Interviewer: The target is a HIT family protein from Actinomycetes: MSGRTPVTVVAETDAVLAFEHTHPSHPVHIVVMPKQHTPSLVDLGEGGDALLLKVLTVARDVAARVQEEHGAARVTANLGSYQESEHLHIHVTYGHQLESA

The starting binder is a nanobody: QVQLQESGGGLVQPGGSLRLSCAASGDFSTISKVGWYRQAPGHQRELVAVKASRLFTRYTESVKGRFTISRDNARKMVYLQMNSLKPEDTAVYYCNAVLVLVDPYGVYTYKYWGQGTQVTVSS

Predicted complex (target, then binder):
Amino acid sequence: MSGRTPVTVVAETDAVLAFEHTHPSHPVHIVVMPKQHTPSLVDLGEGGDALLLKVLTVARDVAARVQEEHGAARVTANLGSYQESEHLHIHVTYGHQLESA
Amino acid sequence: QVQLQESGGGLVQPGGSLRLSCAASGDFSTISKVGWYRQAPGHQRELVAVKASRLFTRYTESVKGRFTISRDNARKMVYLQMNSLKPEDTAVYYCNAVLVLVDPYGVYTYKYWGQGTQVTVSS
Repeated sequence: MSGRTPVTVVAETDAVLAFEHTHPSHPVHIVVMPKQHTPSLVDLGEGGDALLLKVLTVARDVAARVQEEHGAARVTANLGSYQESEHLHIHVTYGHQLESA
Repeated sequence: QVQLQESGGGLVQPGGSLRLSCAASGDFSTISKVGWYRQAPGHQRELVAVKASRLFTRYTESVKGRFTISRDNARKMVYLQMNSLKPEDTAVYYCNAVLVLVDPYGVYTYKYWGQGTQVTVSS
């Protein structure tokens, strides 16, 4: 399996990773995700609500840092056709949406 | 893989300054975060500064406002500027680099350490 991608880490616990998005849609774009595979916000898999709480706790801390530095932050979870990955991503963003090429 | 080598330590008087350098060899561009740790005799190694991105830098409370971590990817360098040095800053300082990889199923972490450089603030 060779799909492993290096990332710039923002925060990490035993169960959760926060990192800078590799193809950011905003000038500040942080992804927070569980380390255990979790299909989506509405399909939590074996980790259940306990894992989701751990993810949201880290996302809250990341969002607080973004708000402190920039004055605002948006926290988003995508579902259905908006979800680009088969693994839960919580996005923490700031700034104007970047133009894609 | 990455190899790290610190330099710039030495003996300095209280109130003085030093700049520590950490030269990296190997694939530095993919390193996820860099940091400086220190260890004084009789103490465990403790975090001094960590830089994961330009937006997220953290310092231990005792060095805030006095120390600055920076990273130069083009020259493969990590720096620690230490100002207003105090006797309690006396320690061996270690450069740290962390590579984090992700895939749909897991997170994989690799840590790299330098051999350390001694900083002694005259006491």

Where do they meet?

Designer: The binder pairs backbone to backbone with the target's Thr5 to Val9 stretch. CDR2 covers hydrophobic target residues Val10, Val28 and Ile30, while CDR3 reaches Arg4, Leu17 and Met33. Numbering is sequential along each chain, not an antibody scheme. All structures and outcomes here are predictions, with no binding measurements behind them.

Interviewer: What comes of mutating the binder's Thr30 to Ile and Leu55 to Trp?

Designer: The candidate ranks far higher and becomes the best design so far. Ile30 keeps threonine's contact with target Pro6. Leu55 touched target Val28, whereas Trp55 lies against Val10, Ile30, Arg65 and Val66 and hydrogen-bonds to Glu69. A large ring with a donor plausibly suits this spot between strand and helix, though neither mutation is tested alone.

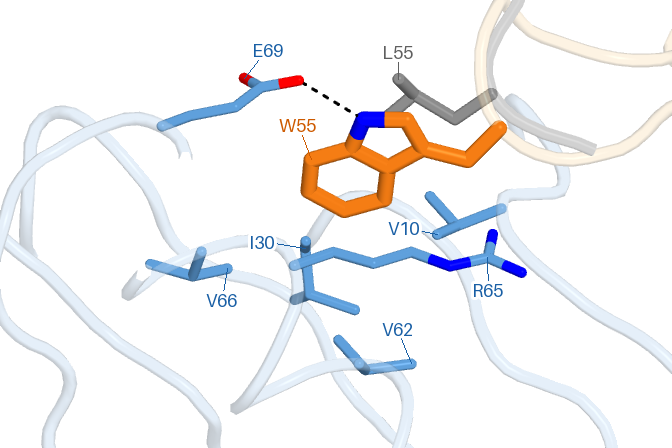
Leu55 to Trp near target Val10, Ile30 and Glu69, with the old binder overlaid on the new pose, the old side chain gray, the new orange and target residues blue. Only one of the repeated predictions is pictured each time, with dashes for its possible hydrogen bonds; the text follows the consensus of the predictions, so the two can differ.

Interviewer: And Leu101 to Trp with Tyr105 to Arg, in CDR3?

Designer: The ranking is about level, so neither is kept. Both side chains at 101 rest on target Arg4, Thr5 and Pro6, and neither at 105 finds a lasting partner.

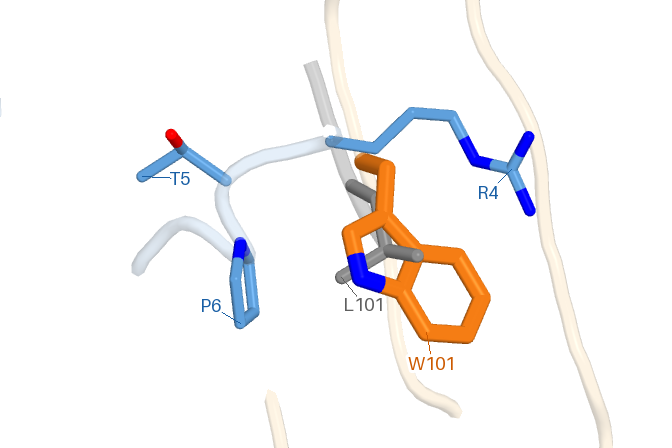
Leu101 to Trp beside target Arg4, Thr5 and Pro6.

Interviewer: What about Arg54 to Gly and Trp55 to Phe, in CDR2?

Designer: That is expected to hurt. Target Glu69 loses both its salt bridge to Arg54 and its hydrogen bond to Trp55. Phenylalanine retains some packing, but has no side-chain donor and misses target Val66.

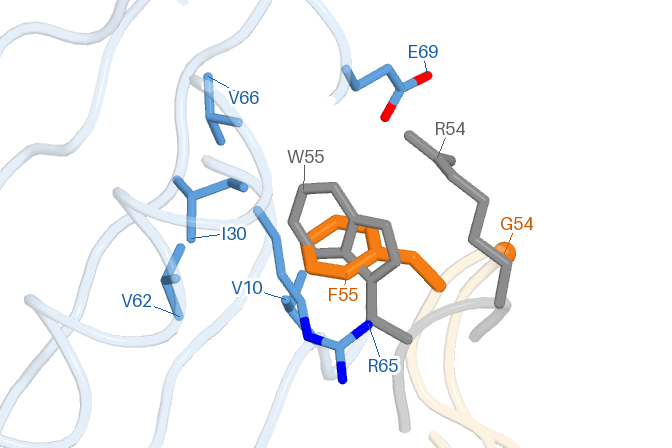
Arg54 to Gly and Trp55 to Phe near target Arg65, Val66 and Glu69.

Interviewer: Phe56 to Gly with Val100 to Thr?

Designer: The modelled interaction gets weaker. Glycine removes a ring that covered target Val9 through Glu12. Thr100 preserves the backbone bond to target Val7 but puts a hydroxyl among hydrophobic side chains. Either could cost something.

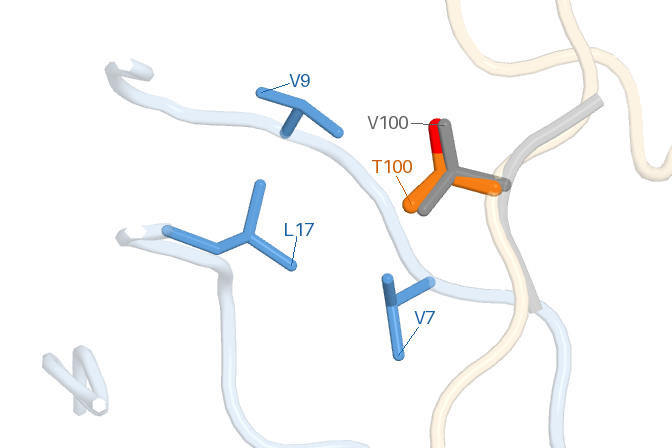
Val100 to Thr among target Val7, Val9 and Leu17.

Interviewer: How do Ser53 to Ala and Gly106 to Asp fare?

Designer: Predicted binding is essentially unchanged, and both are set aside. Ala53 gains a backbone bond to target Val9, which serine only grazed. Binder position 106 stays at the fringe of target Met33.

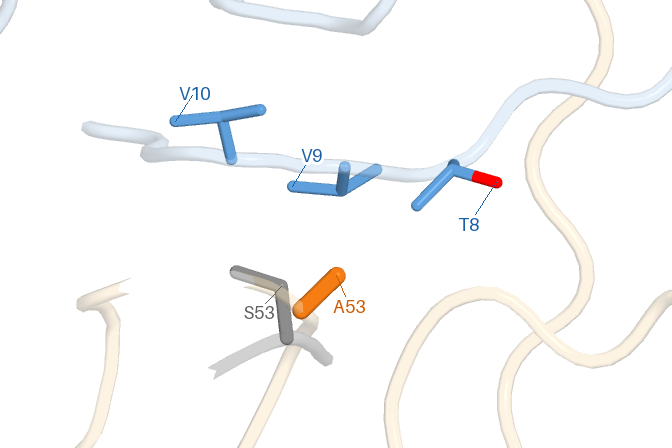
Ser53 to Ala alongside target Thr8, Val9 and Val10.

Interviewer: Ser32 to Arg in CDR1, with Phe56 to Tyr?

Designer: This ranks far lower, and the binder cannot be placed reliably. Ser32 hydrogen-bonded to the backbone of target Val7, where arginine may be too bulky. The added hydroxyl on the binder's ring at 56 could also interfere.

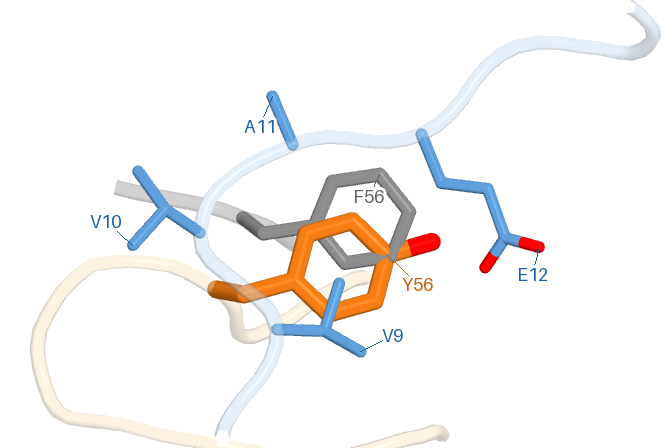
Phe56 to Tyr beside target Val9 through Glu12.

Interviewer: Ile30 to Leu and Asp103 to Trp?

Designer: The pair is predicted to diminish binding. Leu30 still meets target Pro6, and Trp103 extends from target Arg4 onto Ser2 and Gly3. Losing a negative charge beside that arginine may outweigh the wider contact.

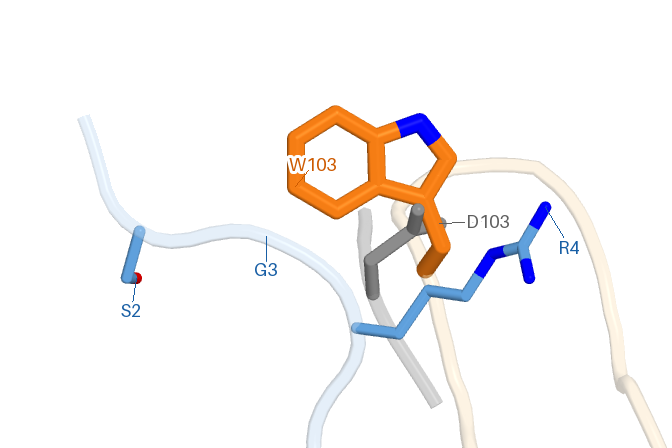
Asp103 to Trp by target Ser2, Gly3 and Arg4.

Interviewer: What if Asp103 to Trp comes with Arg54 to Asn?

Designer: That also ranks worse. Asn54 gives up the salt bridge to target Glu69 and only skims Arg65, while Trp103 touches target Arg4 as aspartate did. Each mutation removes a complementary charge, which may explain the drop.

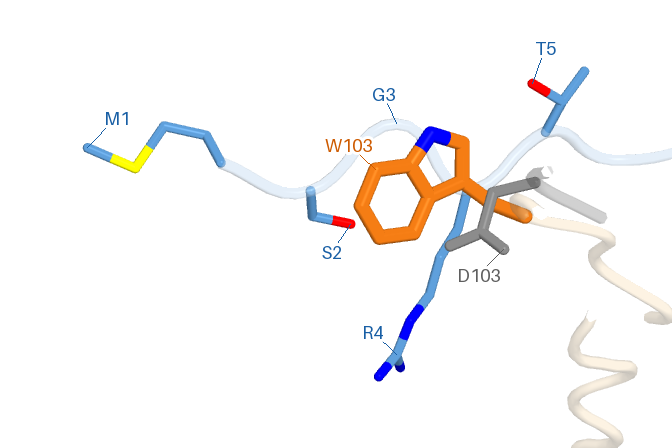
Asp103 to Trp with target Met1 through Thr5.

Interviewer: Ala52 to Val with Pro104 to Ser?

Designer: It ranks about the same, so the best design so far stands. Valine, like alanine, touches just target Val9. Serine loses only proline's glancing approach to target Ser85 and His87.

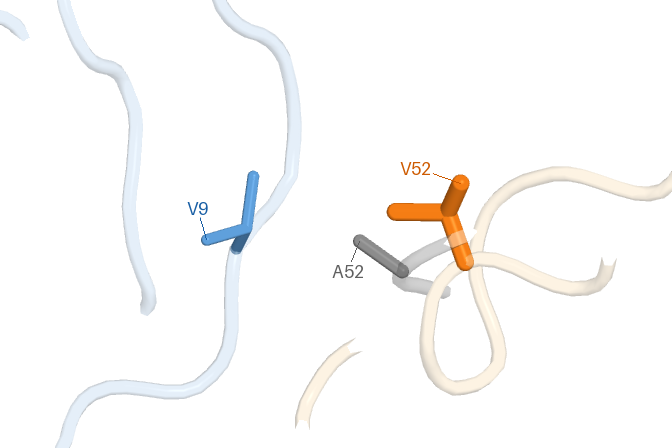
Ala52 to Val next to target Val9.

Interviewer: And Ala52 to Tyr with Leu101 to Trp?

Designer: Together they are predicted to boost binding greatly, and both carry forward. Tyr52 stretches beyond target Val9 across Val10, Ala11 and Glu12, while Trp101 retains only target Arg4. Binder Ser32 and Ser53 gain backbone bonds to target Val9, and binder Arg54 switches from target Glu69 to Glu20. Tyrosine may seat CDR2 more snugly along the strand, but its share is not isolated.

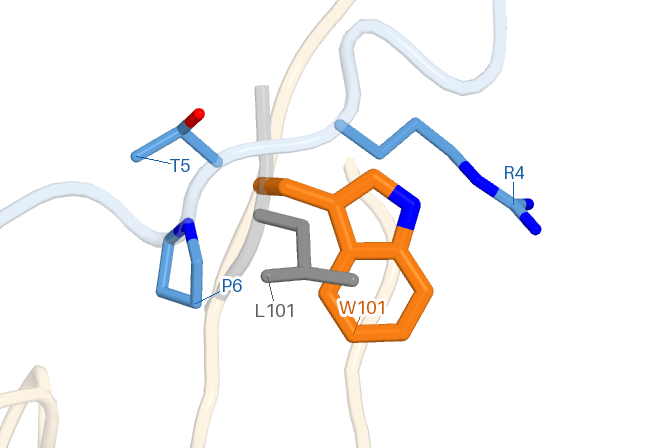
Leu101 to Trp near target Arg4, Thr5 and Pro6.

Interviewer: From there, Ser53 to Ala and Tyr105 to Arg?

Designer: The modelled interaction holds about steady, and neither is adopted. Ala53 trades serine's side-chain hydrogen bonds for packing against target Val10. Tyr105 now engages target His37 and Glu86, and arginine loses both. The effects may cancel, or both may be small.

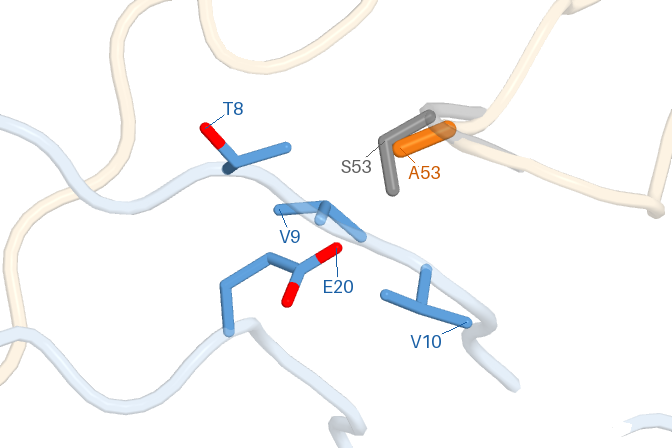
Ser53 to Ala near target Val9, Val10 and Glu20.

Interviewer: Ile30 to Tyr with Tyr105 to Leu?

Designer: This candidate ranks lower. Tyr30 meets target Pro6 more fully, but Leu105 lets go of target His37 and Glu86, and binder Pro104 loses its hold too. The previous candidate tolerates those losses, so they are an incomplete explanation.

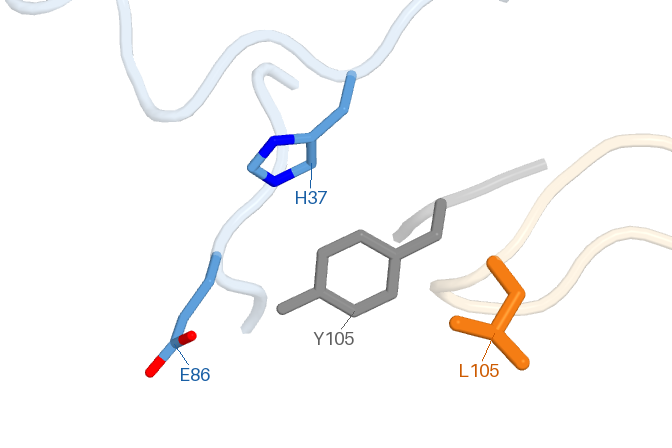
Tyr105 to Leu with target His37 and Glu86.

Interviewer: What happens with Tyr52 to Lys and Arg54 to His?

Designer: They are expected to hurt badly, and no dependable pose emerges. Lysine probably cannot replace the ring along the target strand, and the shorter, mostly neutral histidine is unlikely to keep arginine's salt bridge to target Glu20.

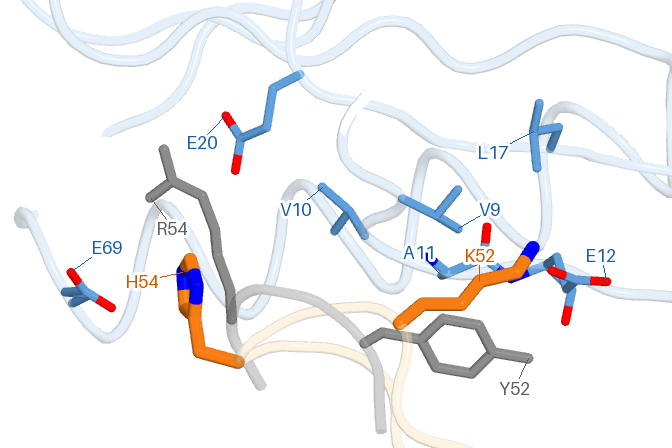
Tyr52 to Lys and Arg54 to His, overlaid on the earlier pose, near target Val9 through Glu12 and Glu20.

Interviewer: Val100 to Asp and Tyr105 to His?

Designer: The modelled interaction gets much weaker. Asp100 keeps its backbone bond to target Val7 but stops packing against it, and His105 loses target His37 and Glu86. A charge among hydrophobic residues is a likely cost, though the mutations are not separated.

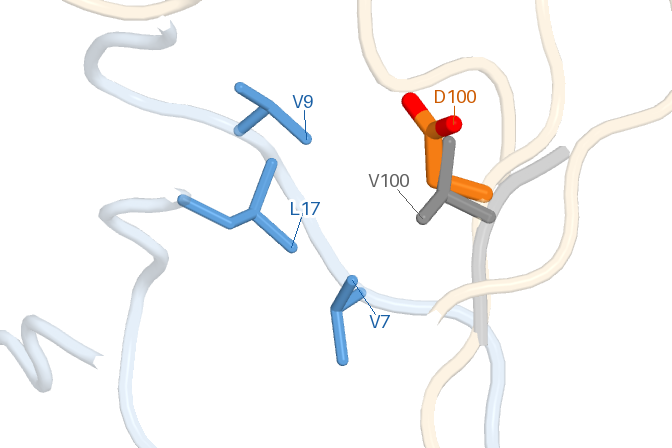
Val100 to Asp among target Val7, Val9 and Leu17.

Interviewer: Tyr52 to Ala with Trp55 to Gly?

Designer: That ranks far worse, leaving the binder's placement uncertain. The two rings covered the target's Val9 to Glu12 stretch and the patch around Ile30 and Val66, so removing both presumably strips away much of CDR2's packing.

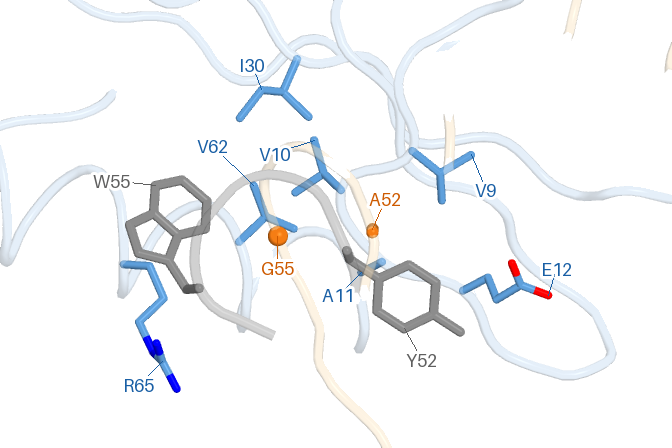
Tyr52 to Ala and Trp55 to Gly, overlaid on the earlier pose, near target Val10, Ile30 and Arg65.

Interviewer: How about Arg54 to Leu and Leu99 to Val?

Designer: Binding is predicted to diminish sharply, with no trustworthy structure to inspect. Leucine cannot form arginine's salt bridge to target Glu20, and the shorter Val99 may fall short of target Pro6, which Leu99 touched.

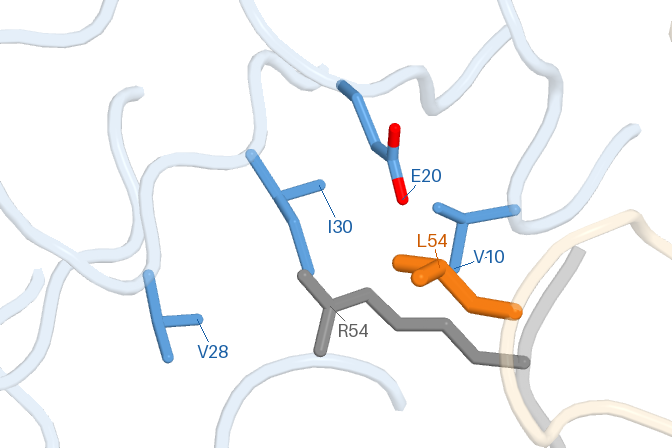
Arg54 to Leu near target Val10, Glu20, Val28 and Ile30.

Interviewer: Ser53 to Ala with Lys111 to Asp?

Designer: This is expected to help, and both join the best design so far. Ala53 keeps the backbone pairing with target Val9, drops serine's bond to target Glu20 and rests against Val10. Neither residue at 111, in CDR3, holds a contact. Since Ala53 also appears in two level-ranking candidates, the contacts do not explain the gain.

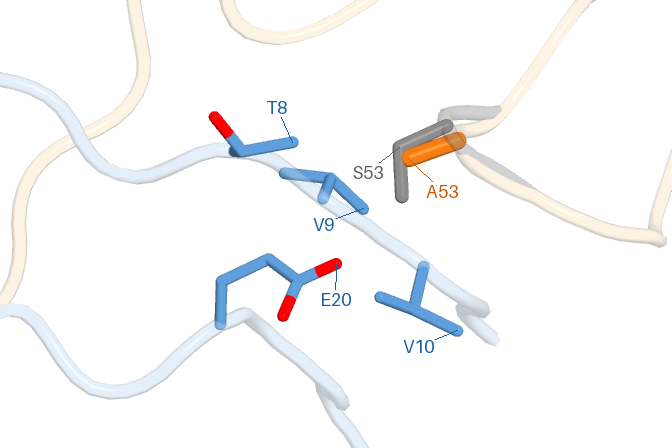
Ser53 to Ala beside target Thr8, Val9, Val10 and Glu20.

Interviewer: Tyr52 to Ala with Tyr105 to Arg?

Designer: It ranks much lower. Ala52 reaches only target Val9, and Arg105 forfeits target His37 and Glu86. Arg105 is tolerated in earlier pairings, which suggests, without proving, that the missing ring at 52 matters more.

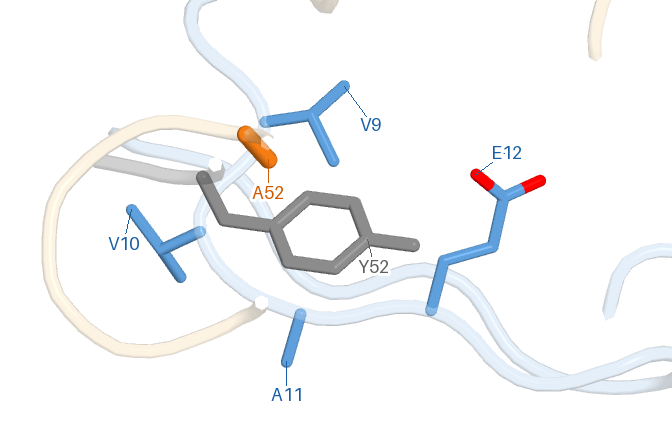
Tyr52 to Ala along target Val9 through Glu12.

Interviewer: And Ser32 to Ile with Tyr105 to Thr?

Designer: The modelled interaction becomes far weaker, and no clear binding arrangement appears. Isoleucine cannot make serine's hydrogen bond to target Val7 and may crowd the backbone there. Threonine probably lacks tyrosine's reach toward target Glu86.

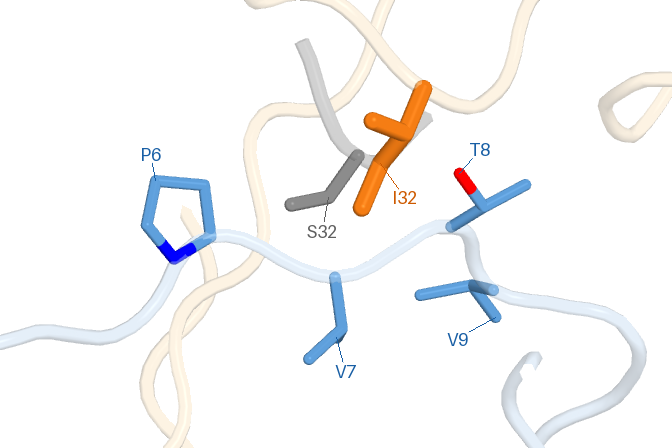
Ser32 to Ile beside target Pro6 through Val9.

Interviewer: Which design is best overall?

Designer: The one carrying Thr30 to Ile, Ala52 to Tyr, Ser53 to Ala, Leu55 to Trp, Leu101 to Trp and Lys111 to Asp. It ranks far above the start, with a confidently predicted interface.

Its sequence is: QVQLQESGGGLVQPGGSLRLSCAASGDFSIISKVGWYRQAPGHQRELVAVKYARWFTRYTESVKGRFTISRDNARKMVYLQMNSLKPEDTAVYYCNAVLVWVDPYGVYTYDYWGQGTQVTVSS

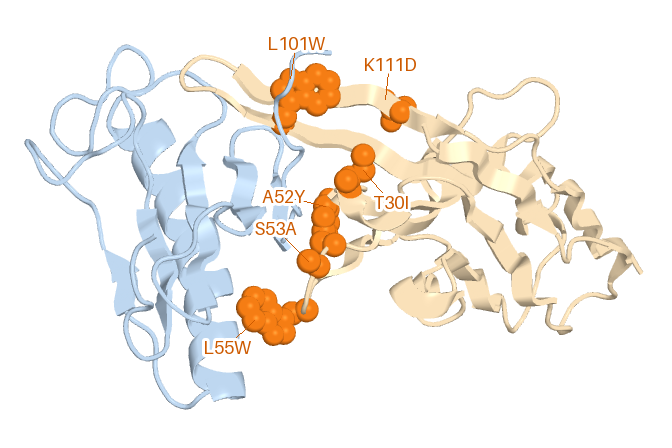
The final complex, with the target pale blue, the binder pale orange and side chains that differ from the start as orange spheres.

Interviewer: What does this target want from a binder?

Designer: The predictions favor backbone pairing with target Val7 and Val9, supplied by binder positions 32, 53 and 100. That goes with a small hydrogen-bonding serine at 32, a small residue at 53 and a hydrophobic valine at 100.

Around this, they favor aromatic CDR2 side chains: Tyr52 along target Val9 to Glu12, Trp55 between target Ile30 and the helix bearing Glu69, and Phe56 over target Val10 and Ala11. Complementary charges complete the fit, with binder Arg54 at target Glu20, binder Lys33 at target Glu12 and binder Asp103 at target Arg4.

Because the mutations come in pairs, single-position lessons remain inferences. Still, the predictions argue against bulk at binder position 32, polarity or charge at 100, shrinking the CDR2 rings, and giving up the charges at 54 and 103.